The starting design is a nanobody set against an acidic face of a carrier domain-containing protein from Pseudomonadota. No binding outcome here was measured; each one, like each structure, comes from a model.

Target: MEPSVHAVQTLDSETLNRWILVYLATIIGEPTDSLDASDLLSEYDLDSIDAVTMAIELQNTFKLRVHPETFMRRTESVYDVVARLV

Starting nanobody: QVQLVESGGGLVQAGGSLRLSCAASGFTVSTYNMRWYRQAPGKEREWVAAIRRDGGKTYYADSVKGRFTISRDNAKNTVYLQMNSLKPEDTAVYYCNVNIKLGPGDREQYWGQGTQVTVSA

Predicted structure:
């Protein structure tokens, strides 16, 4: 829903979901449209370097506090991760 | 040695069907995401379909959705692309593709030689 005064959103679920999916698509060499935010992180076969680097980049891009192990939870989806961040 | 060998291309009339095969060696197809791409003369290579490792979820470009089906046979270490209701705009060289992890944070893409599909009006 749009606020009565248009607010500049620095952080929302849709923006985070898309950023994360674009990053993952780059890592695995697929178009972003072939990824689904509901897929488990285990489907991307991220190693600890991928996961830590991704957490750092997310933290720097959105000025969030992102734990280094955020993307290491293999039973979570992108959707689950974003829900914890917002 | 990672190798992908596509086959099954040919000349077919519009509305027809073809089944492409991608025989893989040097890795197990079920442990990696596998993809088909295509490239028409003078155009950029474009993604067509993907099949995810393990559970085998499938994804398709809008231009082929409902007409093409990607599948795999793990016993034969082979990925397939069933192409139905073919159109002249599907004319292209079709490539099989995989992104193999070589080490921590290190991945390399592998491509087959391609197989030509020509769809006549």
């Amino acid at each position: 829903m749009e606020p009565s005064v248009h607010a500049v959103q620095t952080l929302d679920s849709e923006t985070l979901n898309r950023w994360i999916l674009v990053y993952l698509a780059t890592i695995i060499g697929e178009p972003t449209d072939s990824l689904d935010a509901s897929d488990l992180l285990s489907e991307y076969d991220l190693d600890s370097i991928d996961a830590v680097t991704m957490a750092i980049e997310l933290q720097n891009t959105f000025k969030l506090r992102v734990h280094p192990e955020t993307f290491m939870r293999r039973t979570e989806s992108v959707y689950d991760v974003v829900a914890r961040l917002v | 040695q990672v190798q992908l060998v596509e086959s099954g291309g040919g000349l077919v009339q519009a509305g027809g069907s073809l089944r492409l095969s991608c025989a893989a060696s040097g890795f197990t197809v079920s442990t990696y995401n596998m993809r088909w791409y295509r490239q028409a003369p003078g155009k950029e290579r474009e993604w067509v379909a993907a099949i995810r490792r393990d559970g085998g979820k499938t994804y398709y470009a809008d231009s082929v959705k409902g007409r093409f089906t990607i599948s795999r046979d793990n016993a034969k270490n082979t990925v397939y692309l069933q192409m139905n209701s073919l159109k002249p705009e599907d004319t292209a060289v079709y490539y099989c593709n995989v992104n193999i992890k070589l080490g921590p944070g290190d991945r390399e893409q592998y491509w087959g030689q391609g197989t030509q599909v020509t769809v006549s009006a």

Numbering runs sequentially along each chain, not by an antibody scheme. In CDR1, the binder's R35 pairs with target E30, while framework residues Y37 and W47 meet the target's G29, P31 and S34. In CDR2, R52 and K57 form salt bridges with target E30 and D39, and R53 hydrogen-bonds to the backbone of target S42. CDR3 reaches target I27, I28 and I49, and its K101 and R107 engage target D45, D47 and D50. Each variant is built on, and compared with, the best design so far: the incumbent.

Variant 1: N33R

What happens when N33R puts a long, positive side chain into CDR1?

Prediction: Computed binding goes up, and N33R is carried forward. The asparagine only grazed target I28, E30 and E43. Arginine forms salt bridges with both glutamates and a hydrogen bond to the target's S34 backbone, so reach and charge probably both help. The binder's R52 gives up target E30 and S34 and turns to D39.

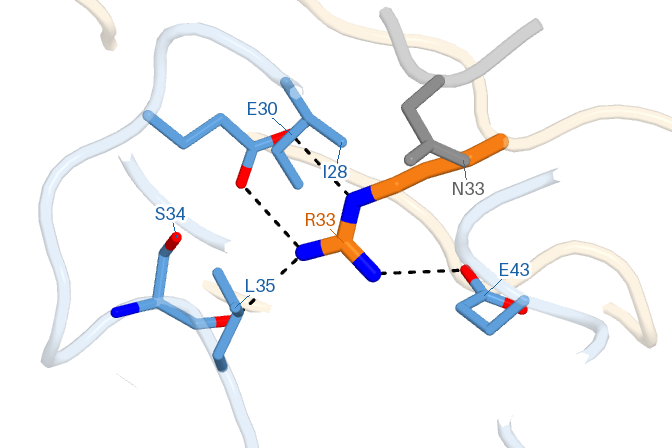
N33R, with the old side chain in gray, the new one in orange, and target residues including E30, S34 and E43 in blue. In every panel, a dashed line is a polar contact in that particular model; the discussion ignores those that don't recur across predictions.

Variant 2: K57Q

How does the neutral amide of K57Q compare with lysine in CDR2?

Prediction: The variant scores below the incumbent. In the incumbent, lysine makes a salt bridge with D36 in a target loop, whereas glutamine finds no lasting partner. Losing that charge pair is the likely cost.

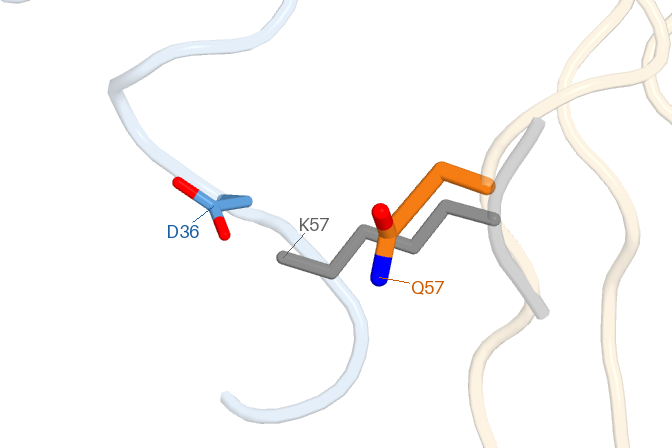
K57Q beside target D36.

Variant 3: R53S

What does R53S, a small polar substitution in CDR2, do?

Prediction: Predicted affinity falls. Arginine lay against target E43 and hydrogen-bonded to the backbone of target S42. Serine keeps the main-chain bond to E43 and adds a side-chain one, but loses the packing and the S42 bond, apparently a poor exchange.

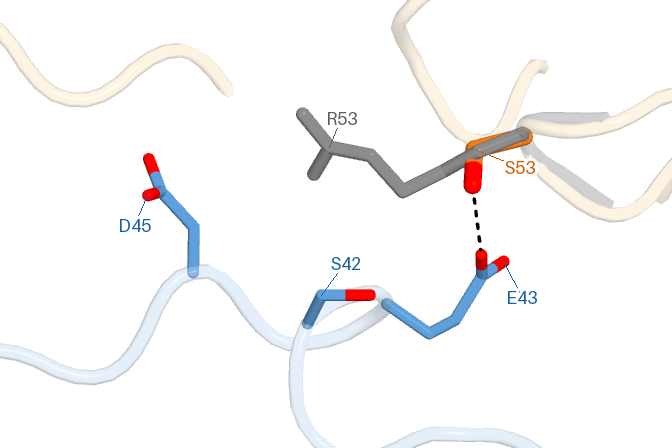
R53S with target S42, E43 and D45.

Variant 4: R53D

And if R53D reverses the charge at that position?

Prediction: Predicted binding is much weaker. The model cannot place this variant reliably, so there are no new contacts to read. Aspartate would bring negative charge near target E43 and D45, making repulsion a plausible contributor.

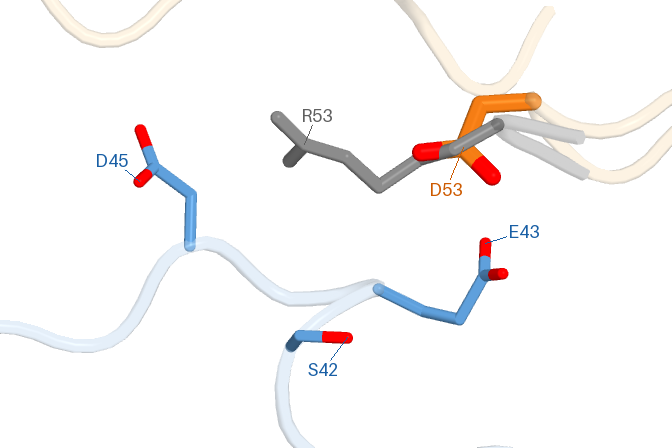
R53D near target S42, E43 and D45.

Variant 5: G105Q

What comes of G105Q, which gives a CDR3 glycine a side chain?

Prediction: Computed binding is about level, and glycine stays. Glutamine preserves the main-chain bond to target D47, adds hydrogen bonds to D47 and D50, and touches target I49. Elsewhere, some contacts form and others break. A longer list of contacts does not guarantee a better design.

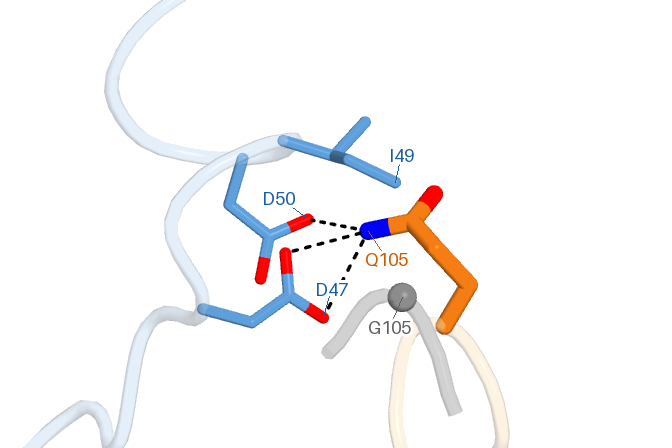
G105Q with target D47, I49 and D50.

Variant 6: R53A

How does the design respond when R53A leaves just a methyl group in this CDR2 position?

Prediction: The variant is strongly disfavored by the calculation, and no dependable pose emerges. Alanine has neither arginine's reach toward target S42 nor serine's hydroxyl for target E43. Since it is uncharged, repulsion is evidently not needed for a large loss here.

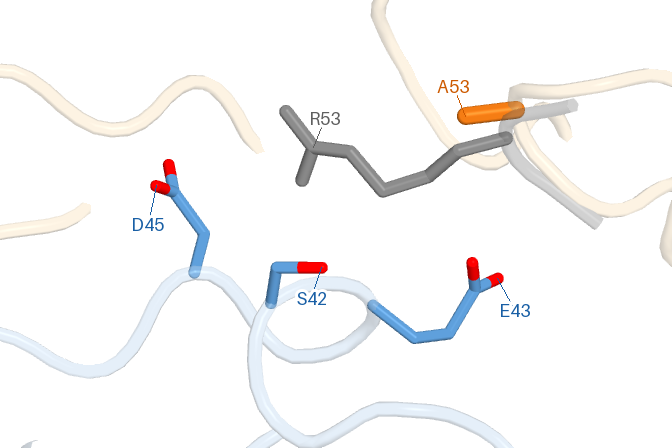
R53A laid onto the earlier design's pose, with target S42, E43 and D45.

Variant 7: R107F

What follows when R107F brings an aromatic ring into CDR3?

Prediction: Computed binding goes down. Arginine had a salt bridge with target D50 and a hydrogen bond to the target's D45 backbone. Phenylalanine instead rests against target I27, while the binder's K101 picks up D50. The ring may be ill suited to a spot where backbone groups offer hydrogen bonds.

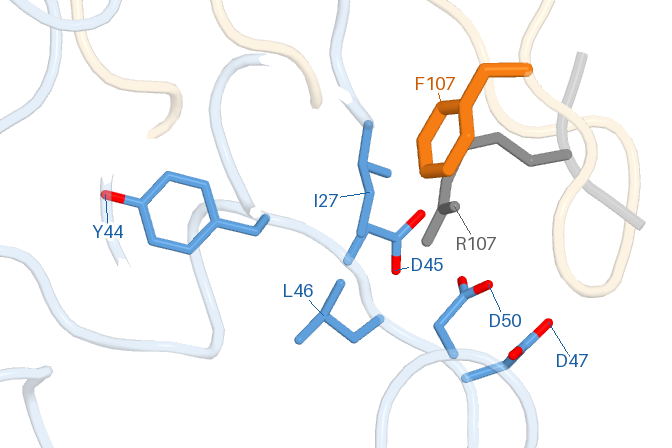
R107F among target residues including I27, D45 and D50.

Variant 8: R52P

What is the effect of R52P, a proline in CDR2?

Prediction: The variant scores about even with the incumbent and is not kept. Arginine paired with target D39 and leaned on target E43; proline only brushes E43. That salt bridge seems to contribute little on balance.

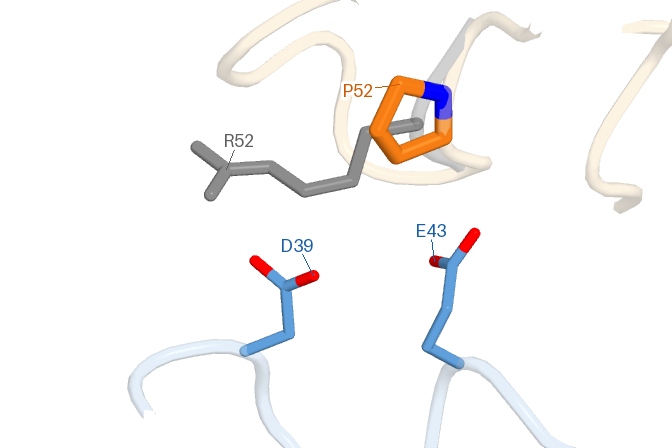
R52P with target D39 and E43.

Variant 9: R52L

How does leucine fare in the same place, as R52L?

Prediction: Predicted affinity rises, and R52L joins the incumbent. Leucine sits against target D39 and E43 without pairing charges. Around it, the binder's R53 gains a salt bridge with target D45, and K57 moves from target D36 to S38 and D39. The benefit may come from this rearrangement of neighbors as much as from leucine itself.

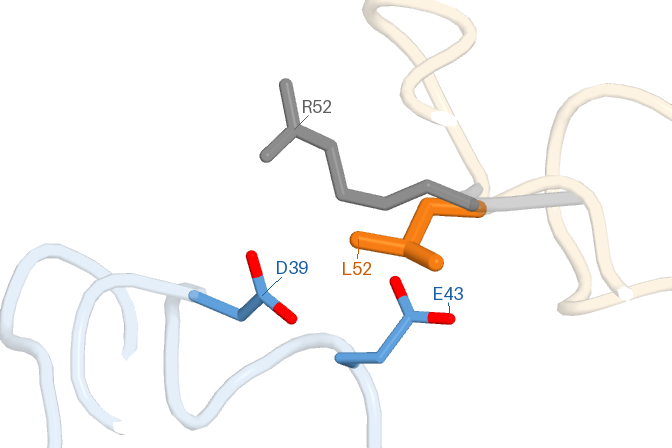
R52L beside target D39 and E43.

Variant 10: R53F

With leucine next door, what does R53F do?

Prediction: The variant scores far below the incumbent, and its placement on the target is uncertain. Arginine now engages target S42, E43 and D45, although it also lies near the like charge of target R74. Phenylalanine offers bulk, but its ring can supply neither a salt bridge nor an ordinary hydrogen bond.

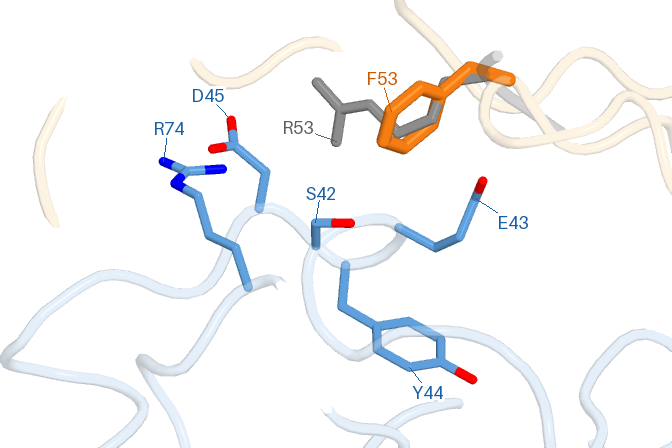
R53F with target S42, E43, D45 and R74.

Variant 11: R53Y

What about R53Y, whose ring carries a hydroxyl?

Prediction: Predicted affinity falls steeply. Tyrosine hydrogen-bonds to the target's S42 backbone and contacts S42 and E43, but the D45 salt bridge and the main-chain bond to E43 are gone. Farther off, the binder's R35 and Y37 lose their bonds to the target backbone as other contacts appear. Size and a hydrogen-bond donor do not seem sufficient.

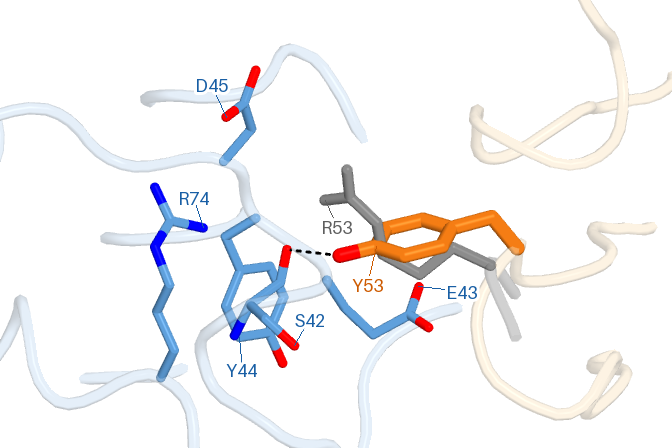
R53Y alongside target S42, E43, D45 and R74.

Variant 12: R53K

How does R53K, exchanging one positive side chain for another, compare?

Prediction: This variant is favored by the calculation and becomes the incumbent. Lysine retains the bond to the target's S42 backbone, the packing against E43 and the salt bridge with D45, without the close approach to target R74. That relief may explain the gain, which comes despite lost CDR3 contacts with target I27 and I49. Across the series, a long, positive side chain appears to suit this site best.

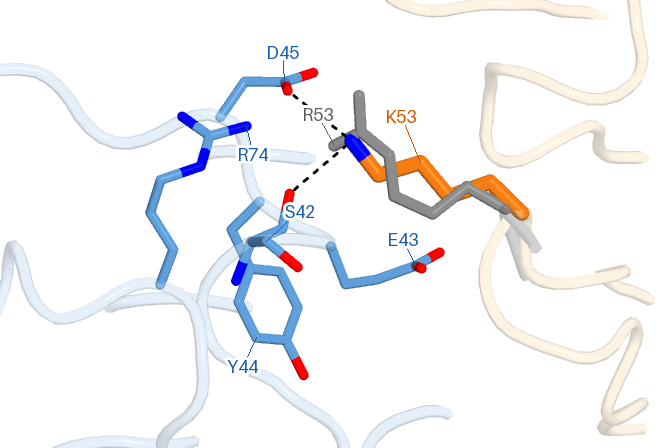
R53K with target S42, E43, D45 and R74.

Variant 13: N99L

What happens when N99L replaces a CDR3 amide with a hydrocarbon of similar size?

Prediction: Predicted binding is stronger, so N99L is retained. Asparagine began with hydrogen bonds to the backbone of target I27 and I28, but in the incumbent it hardly meets either. Leucine settles against I28, probably a better chemical match for this nonpolar patch.

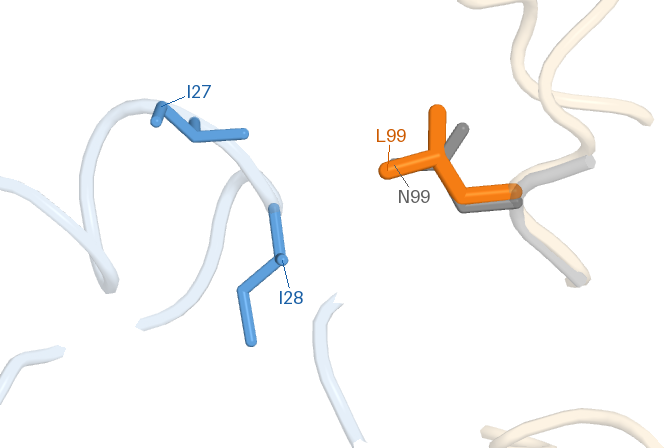
N99L next to target I27 and I28.

Variant 14: R107Q

Where does R107Q, polar but uncharged, leave this part of CDR3?

Prediction: Computed binding is essentially unchanged, and arginine remains. Glutamine trades the salt bridge with target D50 and the bonds to the target's Y44 and D45 backbone for a hydrogen bond to the backbone of target I27. The binder's K101 also loses contacts with target D45 and D47. The contacts do not explain why this costs so little, but alongside R107F it suggests that hydrogen bonding matters more here than charge.

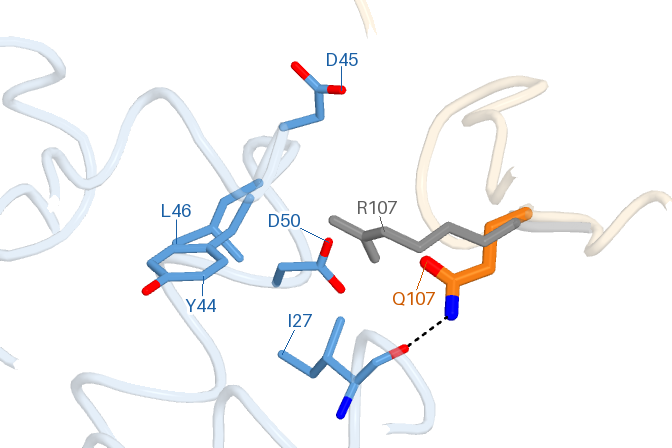
R107Q with target I27, Y44, D45 and D50.

Variant 15: L52R

What does L52R do, returning the original CDR2 arginine to the present design?

Prediction: The calculation rates the two about equally, and leucine stays. Arginine recovers its salt bridge with target D39, the binder's K57 shifts back to target D36, and the binder's Y59 loses packing against target S34 and D36. Leucine's earlier advantage is not reproduced, so it may be modest or depend on the surrounding mutations.

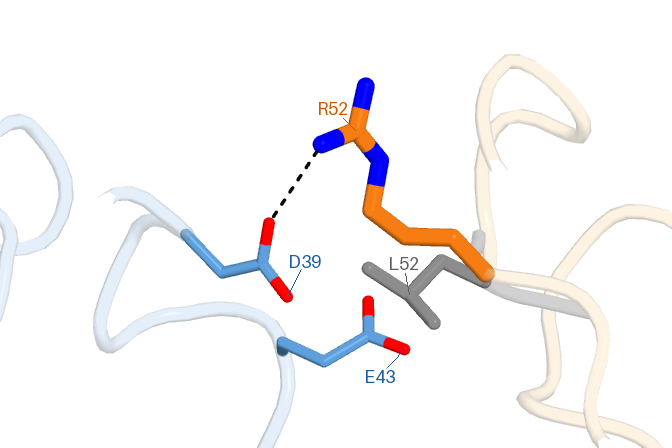
L52R with target D39 and E43.

Variant 16: R33P

What results when R33P places proline in CDR1?

Prediction: Computed binding drops sharply, with no trustworthy pose for the complex. Proline cannot reproduce arginine's salt bridges with target E30 and E43 or its bond to the target's S34 backbone. It may also distort the loop, so the loss cannot be assigned to charge alone.

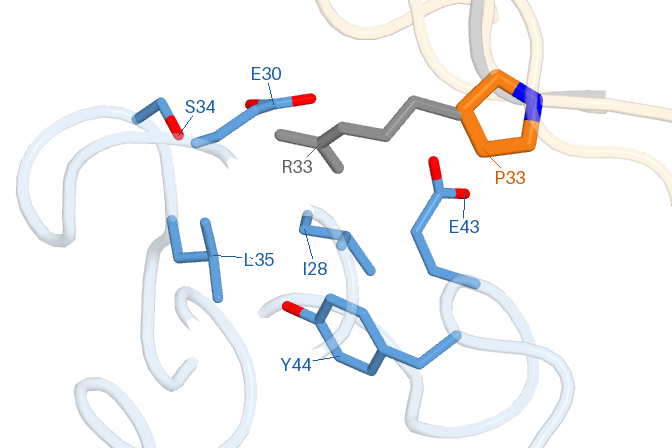
R33P laid onto the earlier design's pose, with target residues including I28, E30, S34 and E43.

What the predictions favor

The best design is N33R/R52L/R53K/N99L. Its predicted binding is much stronger than the starting design's, and its interface is modelled with confidence.

Final nanobody: QVQLVESGGGLVQAGGSLRLSCAASGFTVSTYRMRWYRQAPGKEREWVAAILKDGGKTYYADSVKGRFTISRDNAKNTVYLQMNSLKPEDTAVYYCNVLIKLGPGDREQYWGQGTQVTVSA

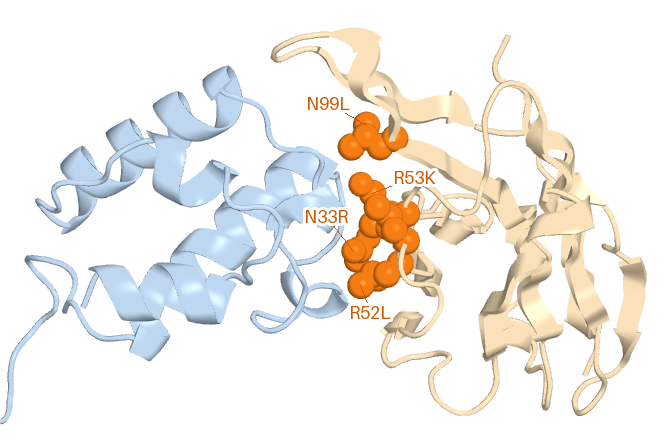
The whole final complex, with the target in pale blue, the binder in pale orange and the side chains that differ from the start as orange spheres.

The predictions favor long, positive side chains at particular places on this acidic surface: arginine at binder position 33, spanning target E30 and E43; lysine at 53, reaching target S42 and D45 while avoiding R74; and lysine at 57, beside target D36 and D39. At binder position 99 they favor leucine against target I28. The binder's R35, Y37, W47, Y59, K101 and P104 complete the modelled interface, but were never varied.

Other binder positions are more forgiving. Position 52 accepts leucine, arginine or proline, with an uncertain edge for leucine; 105 accepts glycine or glutamine; and 107 accepts arginine or glutamine. The calculations argue against small, acidic or aromatic residues at 53, proline at 33, glutamine at 57 and phenylalanine at 107.